Engineer: The target is a 2,6-dihydroxypyridine 3-monooxygenase substrate binding domain-containing protein from Bacteroidota.

Target sequence: MNYEFAYVSGTQNSYTFQTTKLVVYEIKFTHTPYLFGEDSLLAPYVYEFSIIVADNPTGLNPVFDERTSHTVAAIFTHFYEQSDELITIYICDSSDGRQLTRQRKFNYWFYYFVKDDFVKYDDIIRDADGEKYPVSLILKERNPYKSQIVSEFIAIISGYNSDK

Starting minibinder: YEVDSAEGYPLYLRWNDEANAFFLNTDLAGMSRDEALAAGDALMDRLEAEAAGQKSEPVEKFKKSYRSHFKALLLFKLNSIEYFRNQ

Here is the predicted structure of the unmutated complex.
Amino acid sequence: MNYEFAYVSGTQNSYTFQTTKLVVYEIKFTHTPYLFGEDSLLAPYVYEFSIIVADNPTGLNPVFDERTSHTVAAIFTHFYEQSDELITIYICDSSDGRQLTRQRKFNYWFYYFVKDDFVKYDDIIRDADGEKYPVSLILKERNPYKSQIVSEFIAIISGYNSDK
Amino acid sequence: YEVDSAEGYPLYLRWNDEANAFFLNTDLAGMSRDEALAAGDALMDRLEAEAAGQKSEPVEKFKKSYRSHFKALLLFKLNSIEYFRNQ
């Protein structure tokens, strides 16, 4: 069972909902064609998926409970109703050193709440100082370009880490 | 997403009207990887300095999160540029 969510008019691909504790979430799919090269045939379909806590009156770190997890999964499914060719990139917040924990929580959410029609591939971008930036690729299993998308994602992330 | 509207400041590099979104800018084309990374750090330093000088509320967590996210996007884009250059 999920919260009711609203599609935010005029922004396209932005969604909001409010929890029973009055925490407001915004879920955005921001067009990011530059991540796969702007000349790539895949570029028009690439979006960044983000979860934003827009308001939190509790004064505490919000808990991503089961109802919130169902809501984000429903929003995710709604976004992909537009096309089987859509591609999403998710980047874990790494500012406090907890990005691997965030990656595990995101993986749990995907495995437990997202329908089997989707696939997820994970990798890590590393900078010259060894800082890790976990990245997830998500797309529909039946995406007609799935093999090409996955191959390019792996090559971009793993093949060109910055300490070469 | 906190990059787009947190604290009421649009912190994207460049707005793209056709896509209705902020793009990690193309002004970095023609830069070496080291030059692009240094330019990115300088941009973040300037934005953080401007926020500190006009603080209406303390948002140190936001500044760190935004900087970290920008770094990830910049690294992704730089890796993508290298990949497609070699195709």

Analyst: Every structure and outcome here is a computed prediction, and none is an experimental measurement.

Engineer: The first variant changes binder Leu24 to Phe and Tyr83 to Glu. Leu24 rests on target Tyr34, and Tyr83 lies against target Glu152, Ala155, Ile156 and Tyr160. What happens?

Analyst: Computed binding goes down. Phe24 still meets Tyr34, but Glu83 keeps only Ala155. Losing the ring and placing an acid near Glu152 may both hurt, though the mutations are not separated.

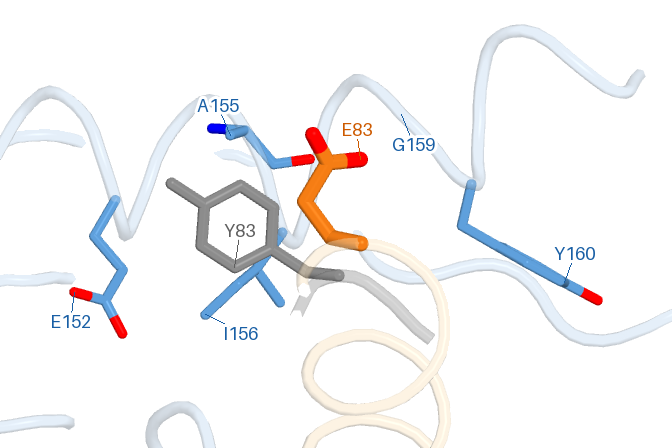
Tyr83 to Glu near target Glu152, Ala155, Ile156 and Tyr160, with the old side chain gray, the new one orange and target residues blue. Dashes in these pictures mark polar contacts in a single prediction; the discussion ignores those that don't recur across predictions.

Engineer: What about binder Phe23 to Asp with Thr26 to Val? Phe23 touches target Pro33 and Tyr34, and Thr26 touches target Glu38.

Analyst: The modelled interface is about as good as before. Neither new residue holds a contact, so the old ones seem dispensable in this pose. The starting design remains the template.

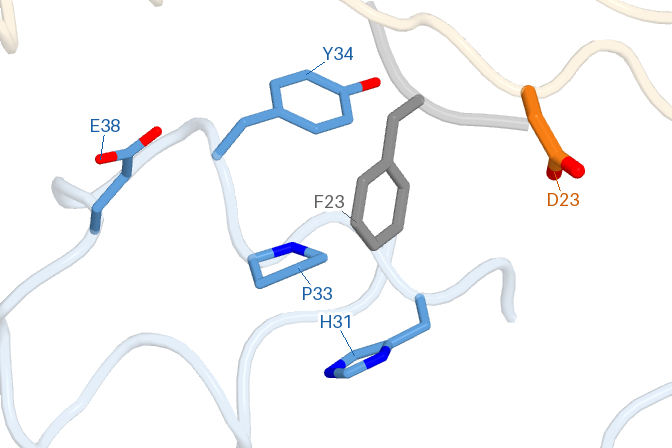
Phe23 to Asp beside target His31, Pro33, Tyr34 and Glu38.

Engineer: Take binder Tyr1 to Ile, Phe76 to Arg and Ser80 to Glu. Tyr1 has no lasting contact. Phe76 sits among target Leu35, Phe36, Ile89, Ile125, Val135, Phe153, Ile156 and Ile157. Ser80 hydrogen-bonds to the target backbone at Leu35 and Gly37.

Analyst: Computed binding drops sharply, and no reliable placement emerges. Putting charges into a hydrophobic pocket and a close backbone contact is a plausible cause, but no single mutation can be blamed.

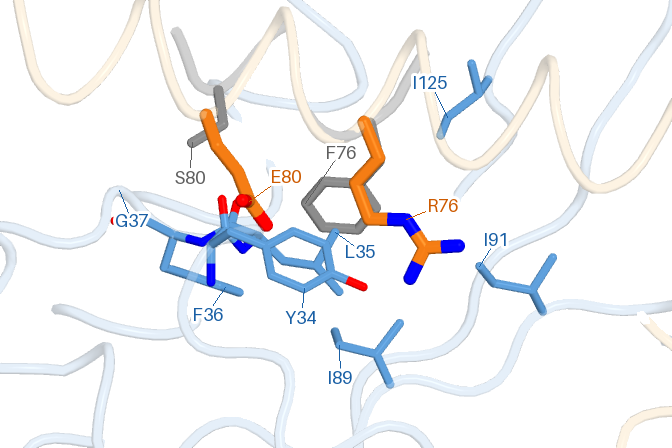
Phe76 to Arg and Ser80 to Glu, overlaid on the earlier pose near target Leu35, Phe36, Gly37 and Ile89.

Engineer: And binder Tyr1 to Phe, Asp4 to Glu and Phe23 to Leu? Of these, only Phe23 engages the target, at Pro33 and Tyr34.

Analyst: Predicted binding hardly moves, and the template stays. Phe1 and Glu4 make no lasting contact, while Leu23 only grazes target His31 and Tyr34.

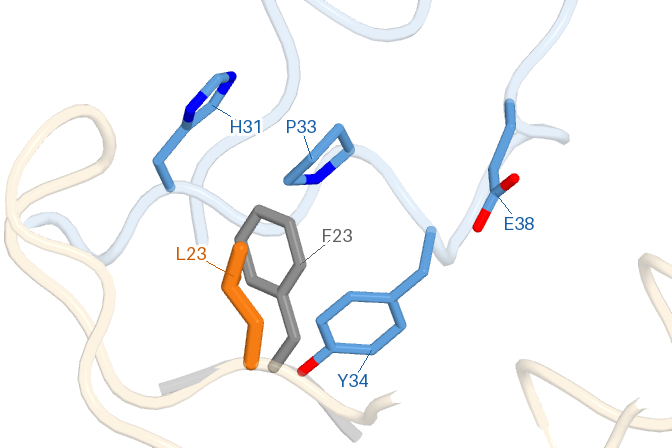
Phe23 to Leu near target His31, Pro33 and Tyr34.

Engineer: Suppose binder Tyr1 to Glu, Ala21 to Met and Phe76 to Met. Tyr1 is free of the target, Ala21 brushes target Thr30, and Phe76 fills the hydrophobic pocket.

Analyst: The modelled interface improves, making this the template. Met76 keeps the pocket contacts except Val135, Glu1 meets target Lys105, and Met21 still only brushes Thr30. The binder shifts: its Tyr9 reaches target Ile52 and its Asp17 pairs with target Lys28, while Phe23 lets go. Flexible methionine may permit that movement, but the credit is shared.

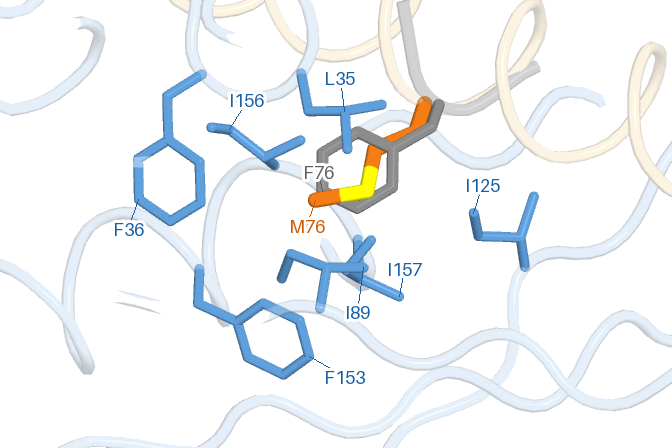
Phe76 to Met among target Leu35, Phe36, Ile89, Ile125, Phe153, Ile156 and Ile157.

Engineer: With binder Phe23 now off the target, what does Phe23 to Leu do alone?

Analyst: Computed binding goes up substantially, and the mutation joins the template. Leu23 settles against target Tyr34. Binder Ala6, Tyr9 and Tyr12 gain contacts with target Asp55, Glu26 and Ile52 respectively, although the Asp17 salt bridge goes. The smaller side chain may let the first helix seat better. Its earlier appearance brought no gain, so context seems to matter.

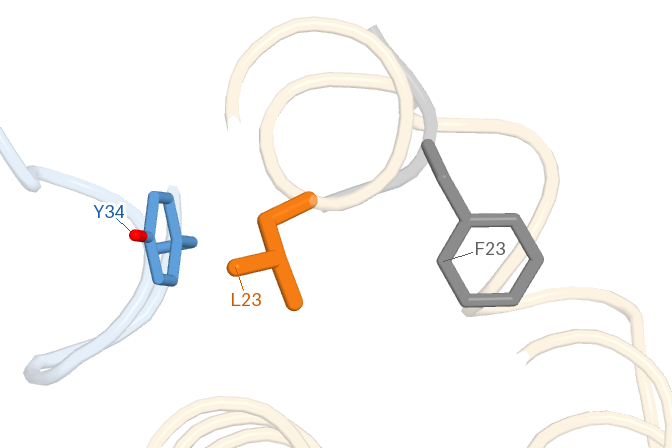
Phe23 to Leu beside target Tyr34.

Engineer: Consider binder Glu82 to Tyr, Tyr83 to Phe and Phe84 to Leu. Glu82 skims target Tyr160, Tyr83 covers the patch around target Ile156, and Phe84 touches target Asp39.

Analyst: This is predicted to destabilize the complex severely, leaving its arrangement uncertain. The end of this helix loses polar groups, including the Tyr83 hydroxyl, which may suit its partly acidic surroundings poorly.

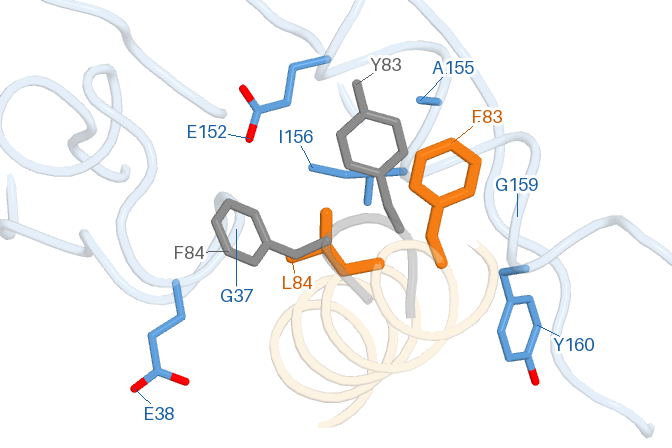
Tyr83 to Phe and Phe84 to Leu near target Gly37, Glu38, Glu152, Ile156 and Tyr160.

Engineer: What about binder Glu1 to Phe alone? Glu1 no longer holds any target residue.

Analyst: The modelled interface deteriorates greatly. Phe1 finds no stable partner, and binder Ala6 and Tyr9 lose their holds on the target, despite new contacts from binder Ser68 and Phe84. Nothing at position 1 itself explains this.

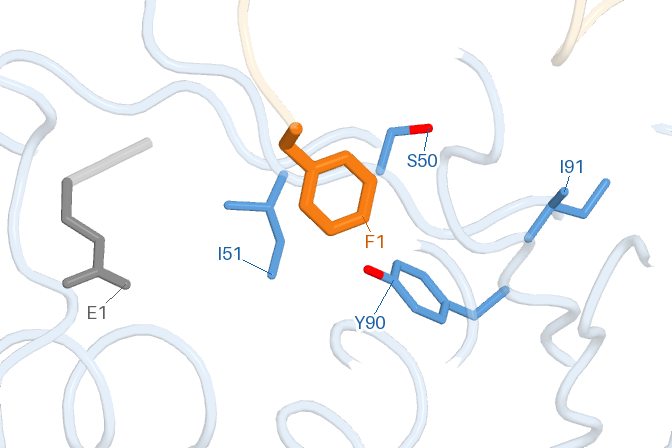
Glu1 to Phe near target Ser50, Ile51, Tyr90 and Ile91, with the old binder overlaid on the new pose.

Engineer: Next comes binder Leu75 to Phe with Tyr83 to Phe. Leu75 lies against target Ile125, Asp127 and Tyr133, and Tyr83 still covers the Ile156 patch.

Analyst: Computed binding falls steeply, with no dependable pose. Phenylalanine may fit poorly beside Asp127, or the missing hydroxyl at 83 may matter. This variant cannot distinguish them.

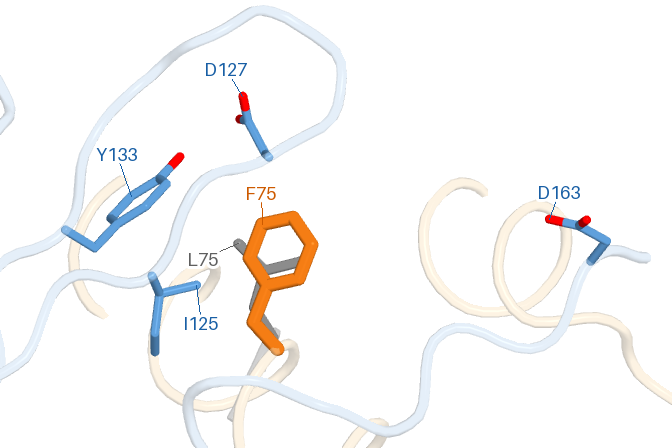
Leu75 to Phe beside target Ile125, Asp127 and Tyr133.

Engineer: And binder Leu75 to Phe with Asp4 to Pro? Leu75 has the same neighbors, and the Asp4 backbone hydrogen-bonds to target Asn61.

Analyst: The complex is predicted to be far less stable, again without a trustworthy placement. Phe75 is common to both losses, which makes it suspect, though proline could independently disturb the backbone.

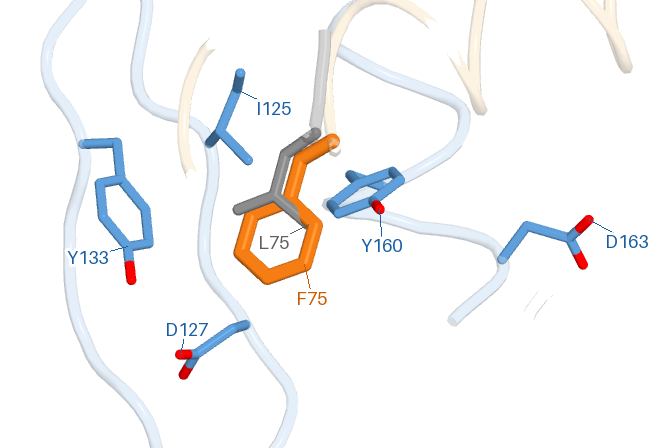
Leu75 to Phe near target Ile125, Asp127, Tyr133 and Tyr160.

Engineer: How about binder Glu1 to Phe with Phe84 to Arg? Glu1 is unengaged, and Phe84 rests on target Asp39.

Analyst: Computed binding goes up, and both mutations enter the template. Arg84 forms a salt bridge with target Glu152 and hydrogen-bonds to target Ser40 and the Phe36 backbone. Binder Phe1 and Val3 pair backbone to backbone with the target strand at Phe49, Ile51 and Val53. Since Phe1 alone fared badly, Arg84 makes the difference in this background, perhaps by anchoring a pose that allows the pairing.

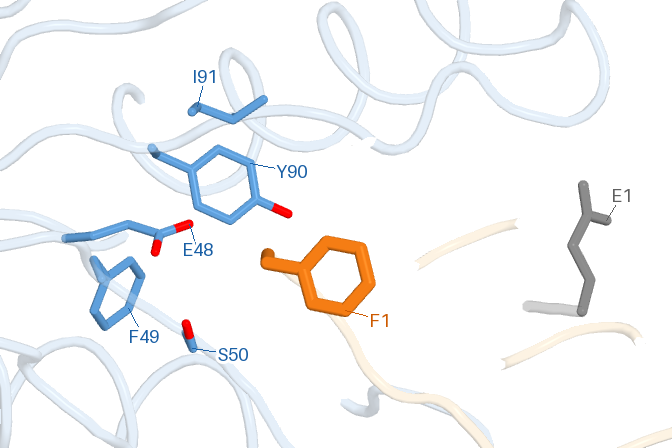
Glu1 to Phe near target Glu48, Phe49 and Ser50, with the old binder overlaid on the new pose.

Engineer: Now binder Phe1 to Met and His69 to Trp. Phe1 pairs with that strand, while His69 hydrogen-bonds to target Glu48 and touches target Ile91.

Analyst: The modelled interface deteriorates badly. Trp69 keeps Glu48 but loses Ile91, and the strand pairing at binder positions 1 and 3 disappears. Either the bulkier tryptophan or the changed terminus could be responsible.

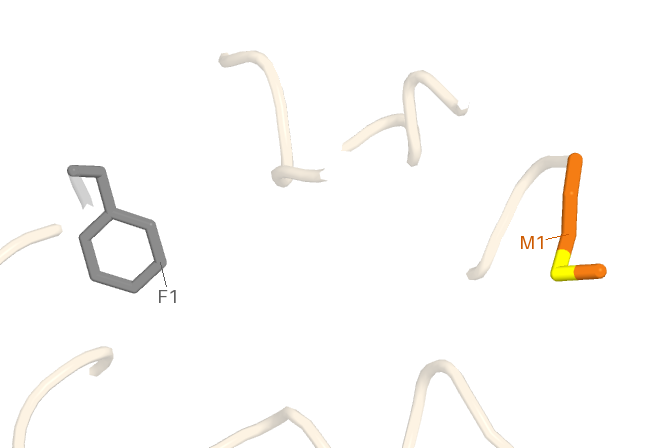
Phe1 to Met, with the old binder overlaid on the new pose and no target residue near enough to draw.

Engineer: What of binder Leu75 to His and Asn86 to Ser? Leu75 meets target Ile125, Asp127 and Tyr133, and Asn86 hydrogen-bonds to target Tyr160.

Analyst: Computed binding stays roughly level, so the template is unchanged. His75 keeps those neighbors and Ser86 disengages. Binder Lys71 loses its salt bridge to Asp127, while binder Tyr12 gains a hydrogen bond to target Ser50. A ring can apparently fit at 75, perhaps when it is smaller and more polar than phenylalanine.

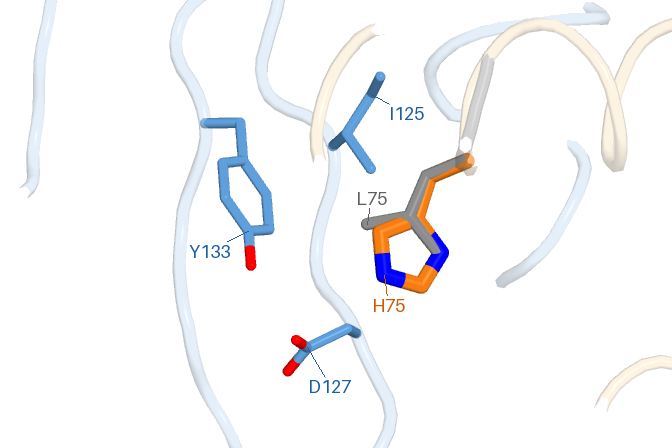
Leu75 to His against target Ile125, Asp127 and Tyr133.

Engineer: Take binder Phe1 to Lys and Ala72 to Leu. Phe1 makes the strand pairing, and Ala72 nestles against target Ile91 and Tyr133.

Analyst: These are predicted to destabilize the complex heavily, and the binder has no convincing position. Leucine may crowd a spot sized for alanine, but Lys1 could also upset the pairing.

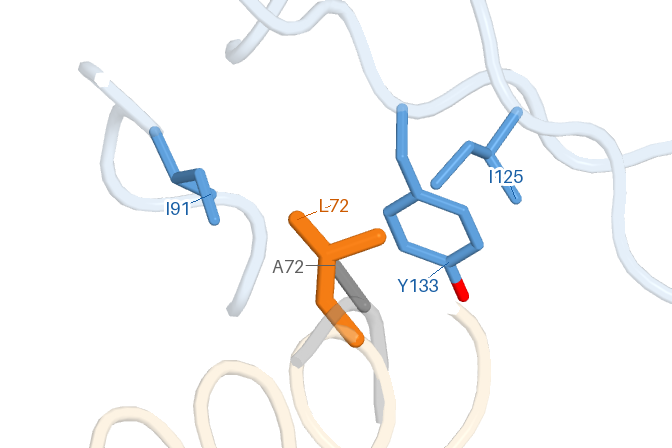
Ala72 to Leu beside target Ile91, Ile125 and Tyr133.

Engineer: What about binder Arg33 to Ile? Arg33, in the second helix, only grazes target Tyr160.

Analyst: Computed binding goes down a long way. Ile33 makes no lasting contact and the pose moves, bringing binder residues 28 to 30 against the target loop around Tyr34 while strand pairing is lost. The faint original contact doesn't account for this, so the effect may be indirect.

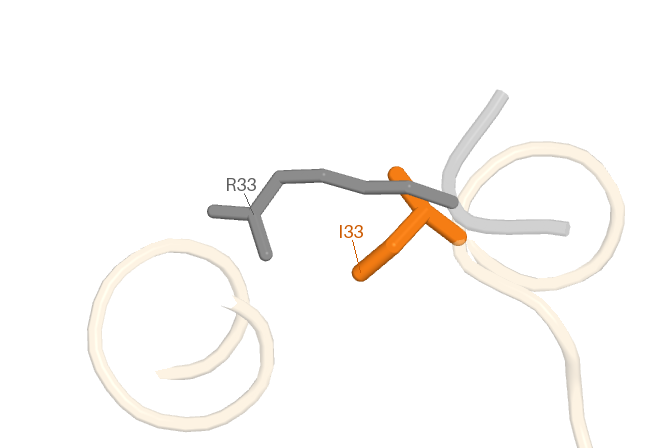
Arg33 to Ile, with the old binder overlaid on the new pose and no target residue close enough to show.

Engineer: And binder Leu13 to Val? Leu13 is just within reach of target Glu26.

Analyst: The modelled interface neither improves nor deteriorates appreciably. Val13 leaves the target, and binder Ser65 gains a hydrogen bond to target Ser95. That marginal leucine contact seems to contribute little, and the template stands.

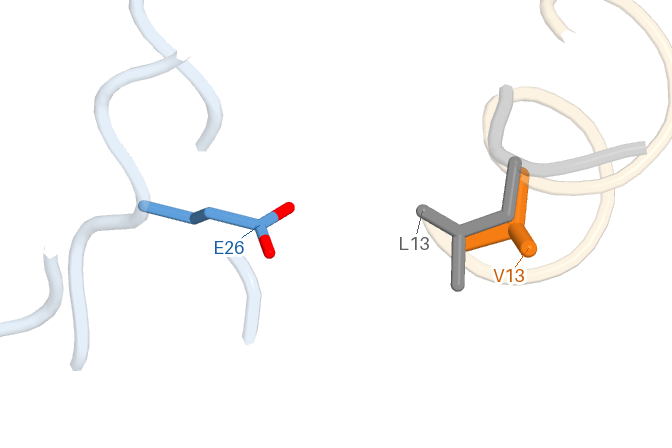
Leu13 to Val near target Glu26.

Engineer: Which design is best overall?

Analyst: The template carrying Tyr1 to Phe, Ala21 to Met, Phe23 to Leu, Phe76 to Met and Phe84 to Arg. Its predicted binding is far better than the start's, with a confidently modelled interface.

Its sequence: FEVDSAEGYPLYLRWNDEANMFLLNTDLAGMSRDEALAAGDALMDRLEAEAAGQKSEPVEKFKKSYRSHFKALLLMKLNSIEYRRNQ

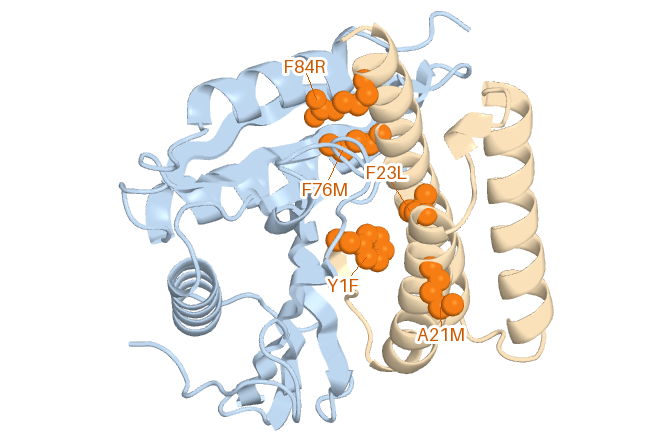
The whole final complex, with the target pale blue, the binder pale orange and side chains that differ from the start as orange spheres.

Engineer: So what does this target want from a binder?

Analyst: The predictions favor a helix with a hydrophobic side chain such as Met76 in the pocket lined by target Leu35, Phe36, Ile89, Ile156 and Ile157. Around it, the best design keeps small Ala72 and Ser80, His69 against target Glu48, and leucine at 75, where histidine is tolerated. Binder Tyr83 covers the Ile156 patch, and positively charged Arg84 complements target Glu152.

They also favor Leu23 on target Tyr34, Tyr9 and Tyr12 on target Ile52, and backbone pairing from binder positions 1 and 3, where Phe1 helps only in company with Arg84.

They disfavor replacing binder Arg33 with isoleucine. Charges at 76 and 80, extra bulk at 69 or 72, phenylalanine at 75 and replacing Tyr83 also look worth avoiding, although each appears only alongside other mutations.